The binder, a nanobody, covers a surface of a Pseudomonadota mobile element protein formed by two helical stretches and their adjoining loops. This surface mixes hydrophobic, polar and charged side chains with accessible backbone groups. Every structure and outcome here is computed, and none comes from a binding experiment.

Target sequence: MDNATLIGIDLGKHTFHLHGQDSKGKAVFRKKLSRKQLIEFFSIFHACTIVMEACAGLHYMARKLATFGHMVNLISPQFVRPFVK

Starting nanobody: EVQLVESGGGLVQAGESLRLSCAASGSIAGFNLLGWYRQPPGKQREGVAAIIEDGDISYAESVKGRFAISKANAKNTVYLQMNSLRPEDTAVYYCKVVRGGVIYWGQGTQVTVSS

The predicted pose of the binder on its target:
């Protein structure tokens, strides 16, 4: 579980959907988290690469997660969807 | 640059308590994140507890209700109160501070809990 190096995050209606991959691109976990739970999760999770939708309202979250030590990239929503598999 | 020194580790029996301290050489005011992490024998480092800049506190599920993170800005020190210790809490405990977007780690303090 904790071998994830890349986490894709896409925005559901009221939640964030996390899709973790290891360094070889193998899916290793999925989580569905509220905004508060997202912040809590990443405040203690090891430094990793986070890929998020470049949507209105997510720039603040991206900056916040970066201050926890993560590498955060904002990308087009269509590129995030492949992590949902 | 901020240097971090952990202390308070040791050998204790299951059910006992320890308090860890992390002294910072510079101000911890204005921090992004203050945290405790641990590396159990033969395992990767894992998060234990964190205080983020807005004051919210998070704990790993395995320590909720037993551990408490706190800080004293005037002393530039972060604490971890560890109660009801278990053998699985045995690890090297590391302090983490993120300030100005820069991550600082301590050198670690050993906690060993015997059954």
């Amino acid at each position: 579980m904790d071998n994830a190096t890349l986490i894709g995050i896409d925005l559901g209606k009221h939640t964030f959907h996390l899709h973790g991959q290891d360094s070889k691109g193998k899916a290793v976990f999925r989580k569905k988290l509220s905004r508060k739970q997202l912040i809590e999760f990443f405040s203690i999770f090891h430094a990793c690469t986070i890929v998020m939708e470049a949507c209105a309202g997510l720039h603040y979250m991206a900056r916040k997660l970066a201050t926890f030590g993560h590498m955060v990239n904002l990308i087009s929503p269509q590129f995030v969807r492949p992590f949902v598999k | 640059e901020v240097q971090l020194v952990e202390s308070g580790g040791g050998l204790v029996q299951a059910g006992e308590s320890l308090r860890l301290s992390c002294a910072a050489s510079g101000s911890i005011a204005g921090f992004n994140l203050l945290g405790w992490y641990r590396q159990p024998p033969g395992k990767q480092r894992e998060g234990v507890a964190a205080i983020i800049e807005d004051g919210d506190i998070s704990y790993a599920e395995s320590v909720k209700g037993r551990f408490a993170i706190s800080k004293a800005n005037a002393k530039n020190t972060v604490y971890l109160q560890m109660n009801s210790l278990r053998p699985e809490d045995t690890a090297v405990y590391y302090c983490k501070v993120v300030r100005g977007g820069v991550i600082y780690w301590g050198q670690g303090t050993q906690v060993t809990v015997s059954s």

Residues are numbered sequentially along each chain, without an antibody numbering scheme. All mutations are in the binder, and each candidate is made from and compared with the current lead, initially the starting design.

At the outset, binder Leu33 rests against target Ser43 and Phe68, Ile52 against Phe68, and Asn32 against Thr67. Binder Tyr37 and Lys96 hydrogen-bond to the backbone of target Ser43 and Phe68, respectively.

## Candidate 1: N32Y/D54V

With N32Y/D54V, predicted affinity decreases sharply, and the starting design remains the lead. Previously, binder Asn32 in CDR1 lay against target Thr67, while Asp54 in CDR2 only grazed target Lys64. The variant cannot be placed reliably on the target, so its contacts offer no explanation and neither mutation can be singled out.

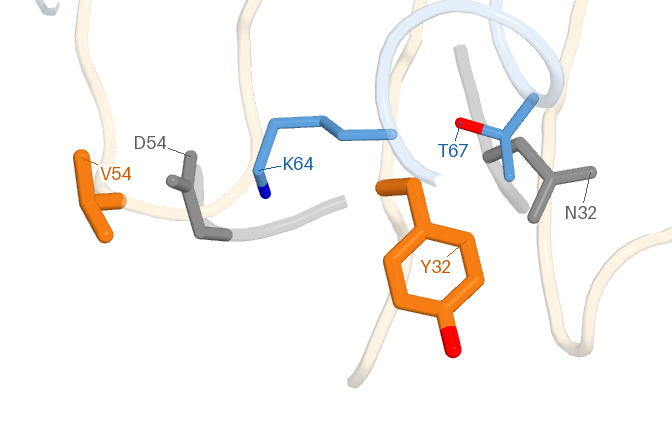
N32Y/D54V near target Lys64 and Thr67, with old side chains in gray, new ones in orange and target residues in blue. The close-ups each come from a single predicted structure, whose polar contacts are dashed; the text counts only contacts that most of the models share.

## Candidate 2: L33Y/D56W

L33Y/D56W is predicted to improve binding and becomes the current lead. In CDR1, Tyr33 keeps leucine's packing against target Ser43 and Phe68 and adds a hydrogen bond to the Ser43 backbone. In CDR2, Asp56 had no lasting contact, whereas the broad ring of Trp56 reaches target Lys36 and Glu40. Binder Val98 also gains contact with target Phe68 and Gly69. Either mutation, or both, could account for the gain.

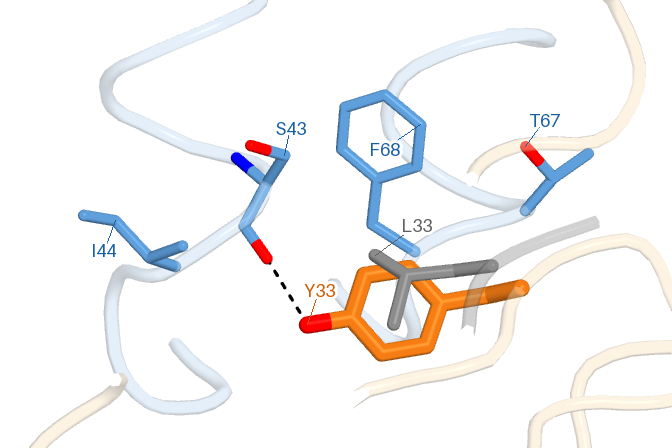
L33Y with target Ser43, Ile44, Thr67 and Phe68.

## Candidate 3: S58N

The modelled interface improves with S58N, which is carried forward. Like serine, Asn58 in CDR2 packs against target Glu40 and hydrogen-bonds to target Ser43. Its longer amide side chain also bonds to the Glu40 backbone, the likely source of the improvement.

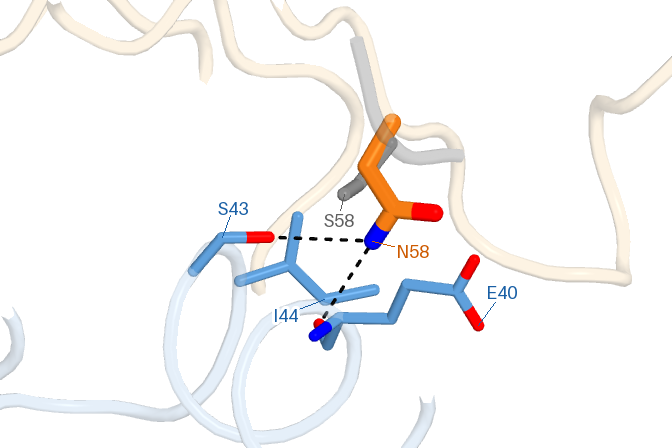
S58N with target Glu40, Ser43 and Ile44.

## Candidate 4: Y33L/W56D

Y33L/W56D is predicted to bind more weakly and is dropped. Leu33 preserves the packing but cannot bond to the target's Ser43 backbone, and Asp56 gives up tryptophan's contacts with target Lys36, Ile39 and Glu40. Binder Asn58 now touches target Ile44 but loses its bond to the Glu40 backbone. A backbone-to-backbone hydrogen bond between binder Gly47 and target Ile44 also disappears.

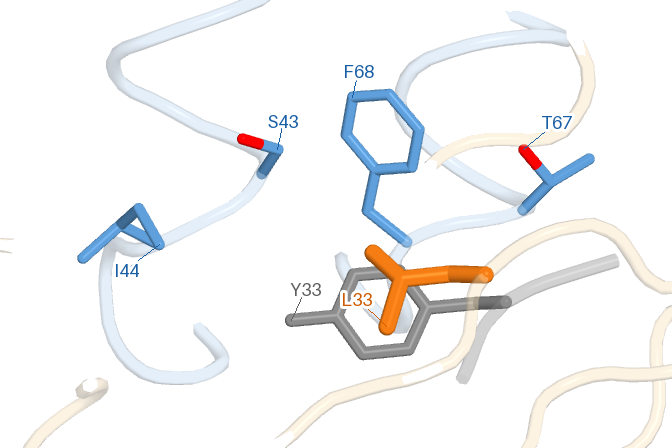
Y33L with target Ser43, Ile44, Thr67 and Phe68.

## Candidate 5: F31I/I52V

Predicted affinity increases with F31I/I52V, and both mutations enter the current lead. Position 31 in CDR1 has no persistent target contact before or after. Val52 in CDR2 touches target Phe68 as isoleucine did, and binder Trp56 loses contact with target Lys36. These contacts do not explain the gain.

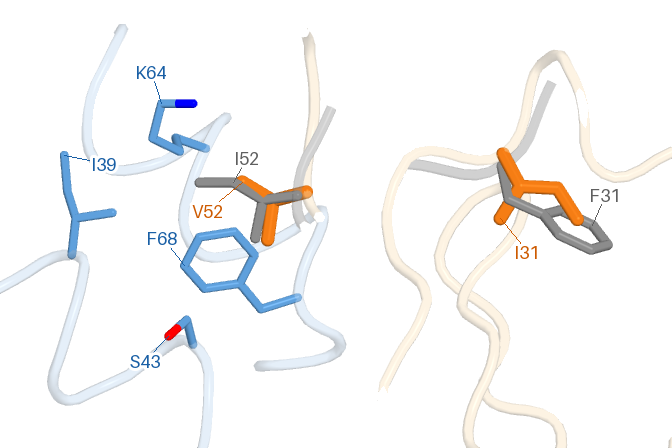
F31I/I52V with target Ile39, Ser43, Lys64 and Phe68.

## Candidate 6: V52D

V52D makes the modelled interaction stronger and is kept. Binder Val52 offered a hydrophobic contact to target Phe68, while Asp52 forms a salt bridge with target Lys64 instead. Pairing with the nearby positive charge appears to be worth more here than a small patch of packing.

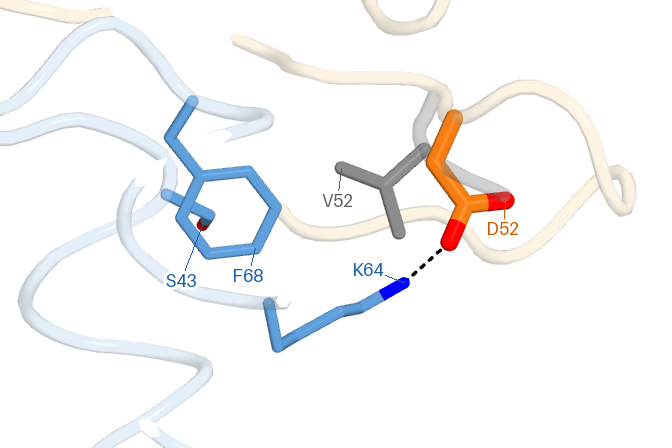
V52D with target Ser43, Lys64 and Phe68.

## Candidate 7: Y33L/N58S

With Y33L/N58S, the modelled interface deteriorates greatly, so the current lead stands. Leu33 and Ser58 retain their packing, and Ser58 still bonds to target Ser43, but their hydrogen bonds to the Ser43 and Glu40 backbone are gone. Binder Gly47 and Lys96 lose their backbone bonds too. New contacts, including a salt bridge from binder Asp54 to target Lys64, apparently cannot compensate.

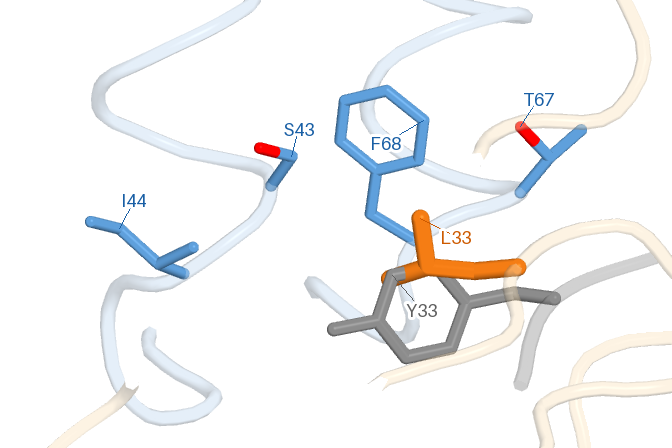
Y33L with target Ser43, Ile44, Thr67 and Phe68.

## Candidate 8: A50V

A50V is predicted to impair binding and is set aside. Both alanine and valine at this CDR2 position touch target Ser43, but the variant lacks the backbone bond between binder Gly47 and target Ile44. The branched side chain may hold the two chains too far apart.

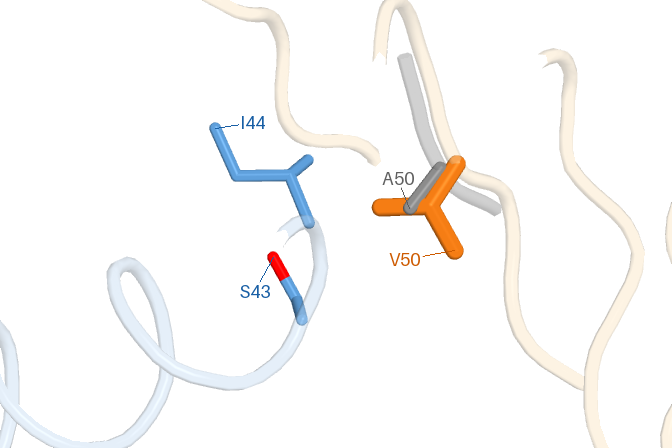
A50V with target Ser43 and Ile44.

## Candidate 9: Y33L/N58A

Y33L/N58A is predicted to bind far more weakly, leaving the current lead unchanged. Leu33 again packs without bonding to the target's Ser43 backbone. Ala58 still touches target Glu40, but a methyl group can make none of asparagine's hydrogen bonds. Binder Trp56 loses contact with target Glu40 and Ser43, and the bond from binder Gly47 goes as well, suggesting that the disruption spreads beyond the mutated sites.

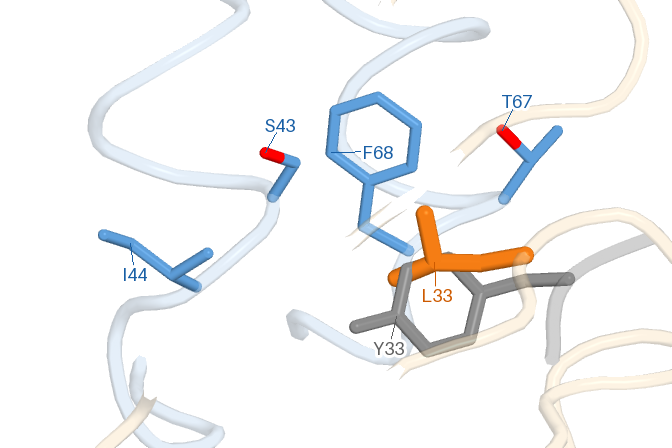
Y33L with target Ser43, Ile44, Thr67 and Phe68.

## Candidate 10: Y33S

The modelled interaction gets weaker with Y33S, which is not kept. Ser33 still touches target Phe68, but it leaves target Ser43 and hydrogen-bonds to the backbone of target Thr67 instead. Binder Trp56 also loses contact with Ser43. A hydroxyl alone seems insufficient without the ring that carries it across to Ser43.

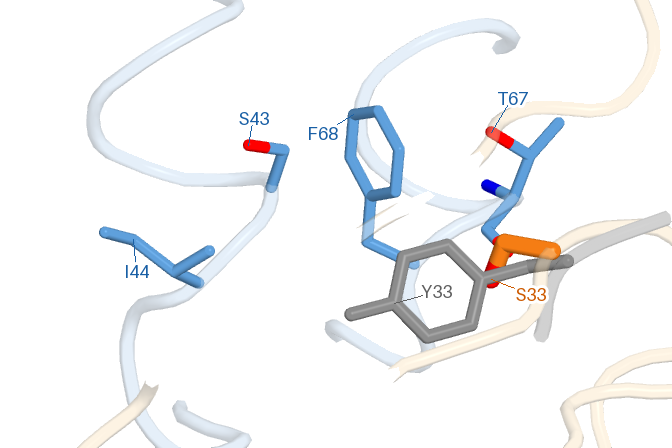
Y33S with target Ser43, Ile44, Thr67 and Phe68.

## Candidate 11: N32L/K96I

N32L/K96I brings a large decrease in predicted affinity and is discarded. In the current lead, binder Asn32 touches target Thr67, and Lys96 in CDR3 bonds to the backbone of target Phe68. An isoleucine side chain cannot donate that bond, but with no dependable pose for the variant, the cause remains open.

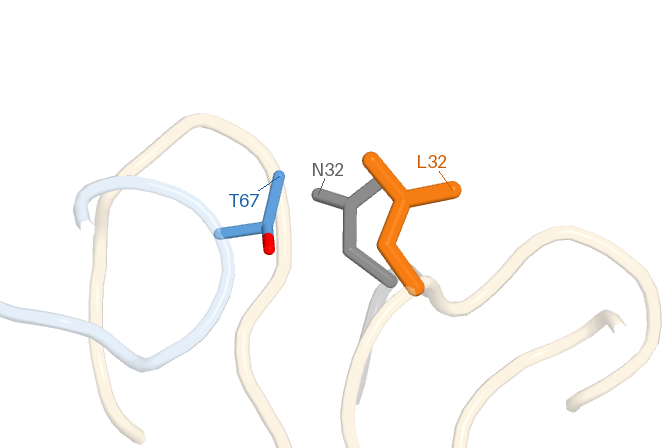
N32L near target Thr67, with the variant laid onto the earlier design's pose.

## Candidate 12: Y33I

Under Y33I, the modelled interface deteriorates, and tyrosine stays. Ile33 packs against target Ser43 and Phe68 but has no polar group for the Ser43 backbone. Hydrophobic contact apparently does only part of this position's job.

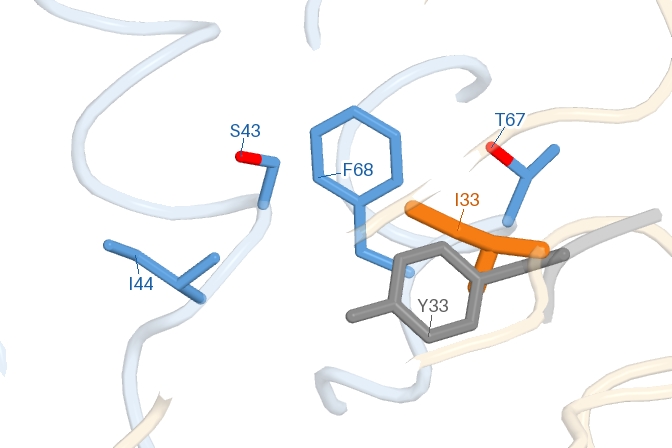
Y33I with target Ser43, Ile44, Thr67 and Phe68.

## Candidate 13: Y33F

Y33F is predicted to weaken binding, so the current lead holds. Phe33 retains the ring and its packing against target Ser43 and Phe68, lacking only the hydroxyl. The hydrogen bond to the Ser43 backbone is lost, along with that between binder Gly47 and target Ile44. This close comparison is the best evidence that the hydroxyl matters.

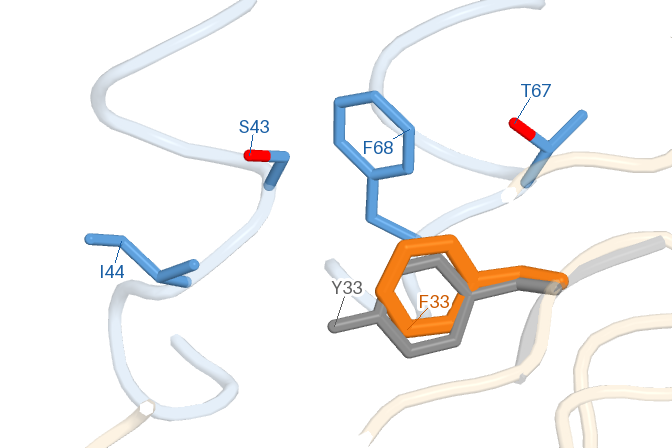
Y33F with target Ser43, Ile44, Thr67 and Phe68.

## Candidate 14: Y33W/Y59I

For Y33W/Y59I, the modelled interaction is much weaker, and neither mutation is adopted. Trp33 keeps both the packing and the bond to the target's Ser43 backbone. In CDR2, Ile59 loses tyrosine's marginal contact with target Ile44. Binder Ala50 no longer touches Ser43, and binder Tyr37 loses a bond to the backbone of target Phe45. The larger ring may displace its neighbors, but Y59I could equally be responsible.

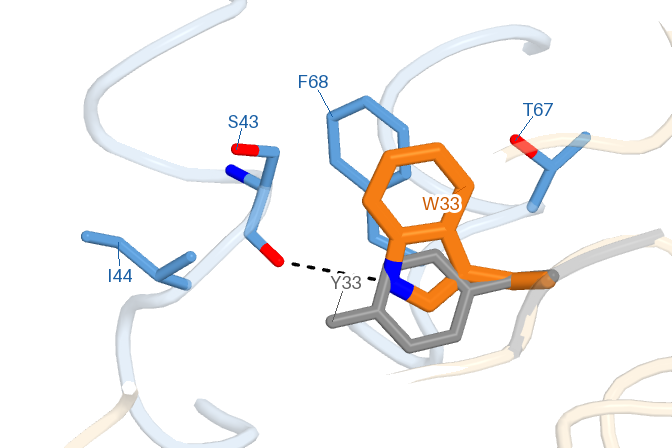
Y33W with target Ser43, Ile44, Thr67 and Phe68.

## Candidate 15: N32H/V98Q

Predicted affinity decreases steeply with N32H/V98Q, which is not carried forward. Binder Asn32 lay against target Thr67, and Val98 in CDR3 against target Thr67, Phe68 and Gly69. Longer, polar glutamine may suit that spot poorly, but the variant's placement is too uncertain to assign the loss to either mutation.

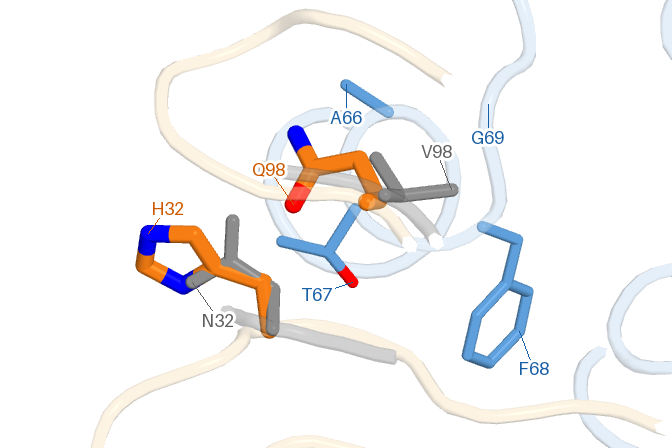
N32H/V98Q with target Ala66, Thr67, Phe68 and Gly69.

## Candidate 16: N58L

N58L is predicted to impair binding severely, and asparagine stays. Leucine is similar in size but cannot reproduce asparagine's hydrogen bonds to target Ser43 and the Glu40 backbone. No credible pose emerges, so their loss is a plausible cause that cannot be confirmed.

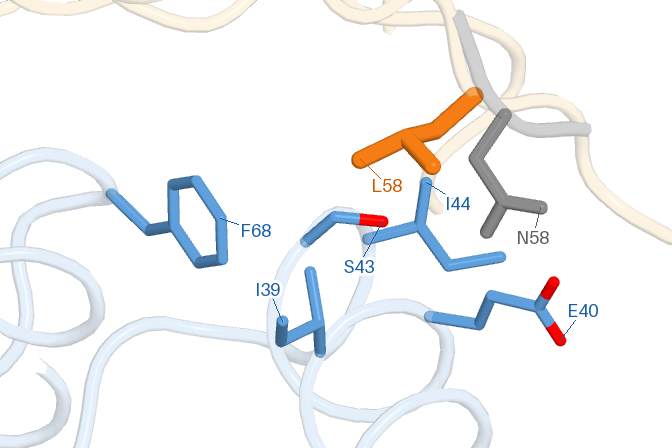
N58L with target Ile39, Glu40, Ser43, Ile44 and Phe68.

## What the target wants

The best design overall is candidate 6, carrying F31I/L33Y/I52D/D56W/S58N. It is predicted to bind far more tightly than the starting nanobody, through a confidently modelled interface.

Final nanobody: EVQLVESGGGLVQAGESLRLSCAASGSIAGINYLGWYRQPPGKQREGVAAIDEDGWINYAESVKGRFAISKANAKNTVYLQMNSLRPEDTAVYYCKVVRGGVIYWGQGTQVTVSS

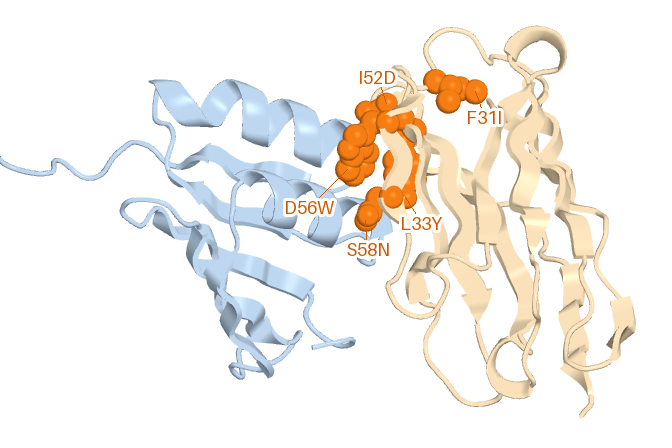
The whole final complex, with the target in pale blue, the binder in pale orange and side chains that differ from the start as orange spheres.

The predictions favor side chains that combine packing with hydrogen bonds to the target's backbone. Binder position 33 prefers tyrosine, which contacts target Phe68 and bonds to Ser43, and position 58 prefers asparagine, which bridges target Glu40 and Ser43. Position 52 favors aspartate opposite target Lys64, and position 50 favors small alanine over valine. Binder Trp56 covers target Ile39, Glu40 and Ser43, although its contribution was never isolated.

Around this core, binder Tyr37, Gly47 and Lys96 bond to the target's backbone, while Asn32, Val98 and Ile103 cover the stretch from target Thr67 to Gly69. The models argue against purely hydrophobic side chains at binder positions 33 and 58, serine at either, and extra bulk at 50. Replacing binder Asn32 also calls for caution: every such variant lacked a reliable pose, though each carried a second mutation.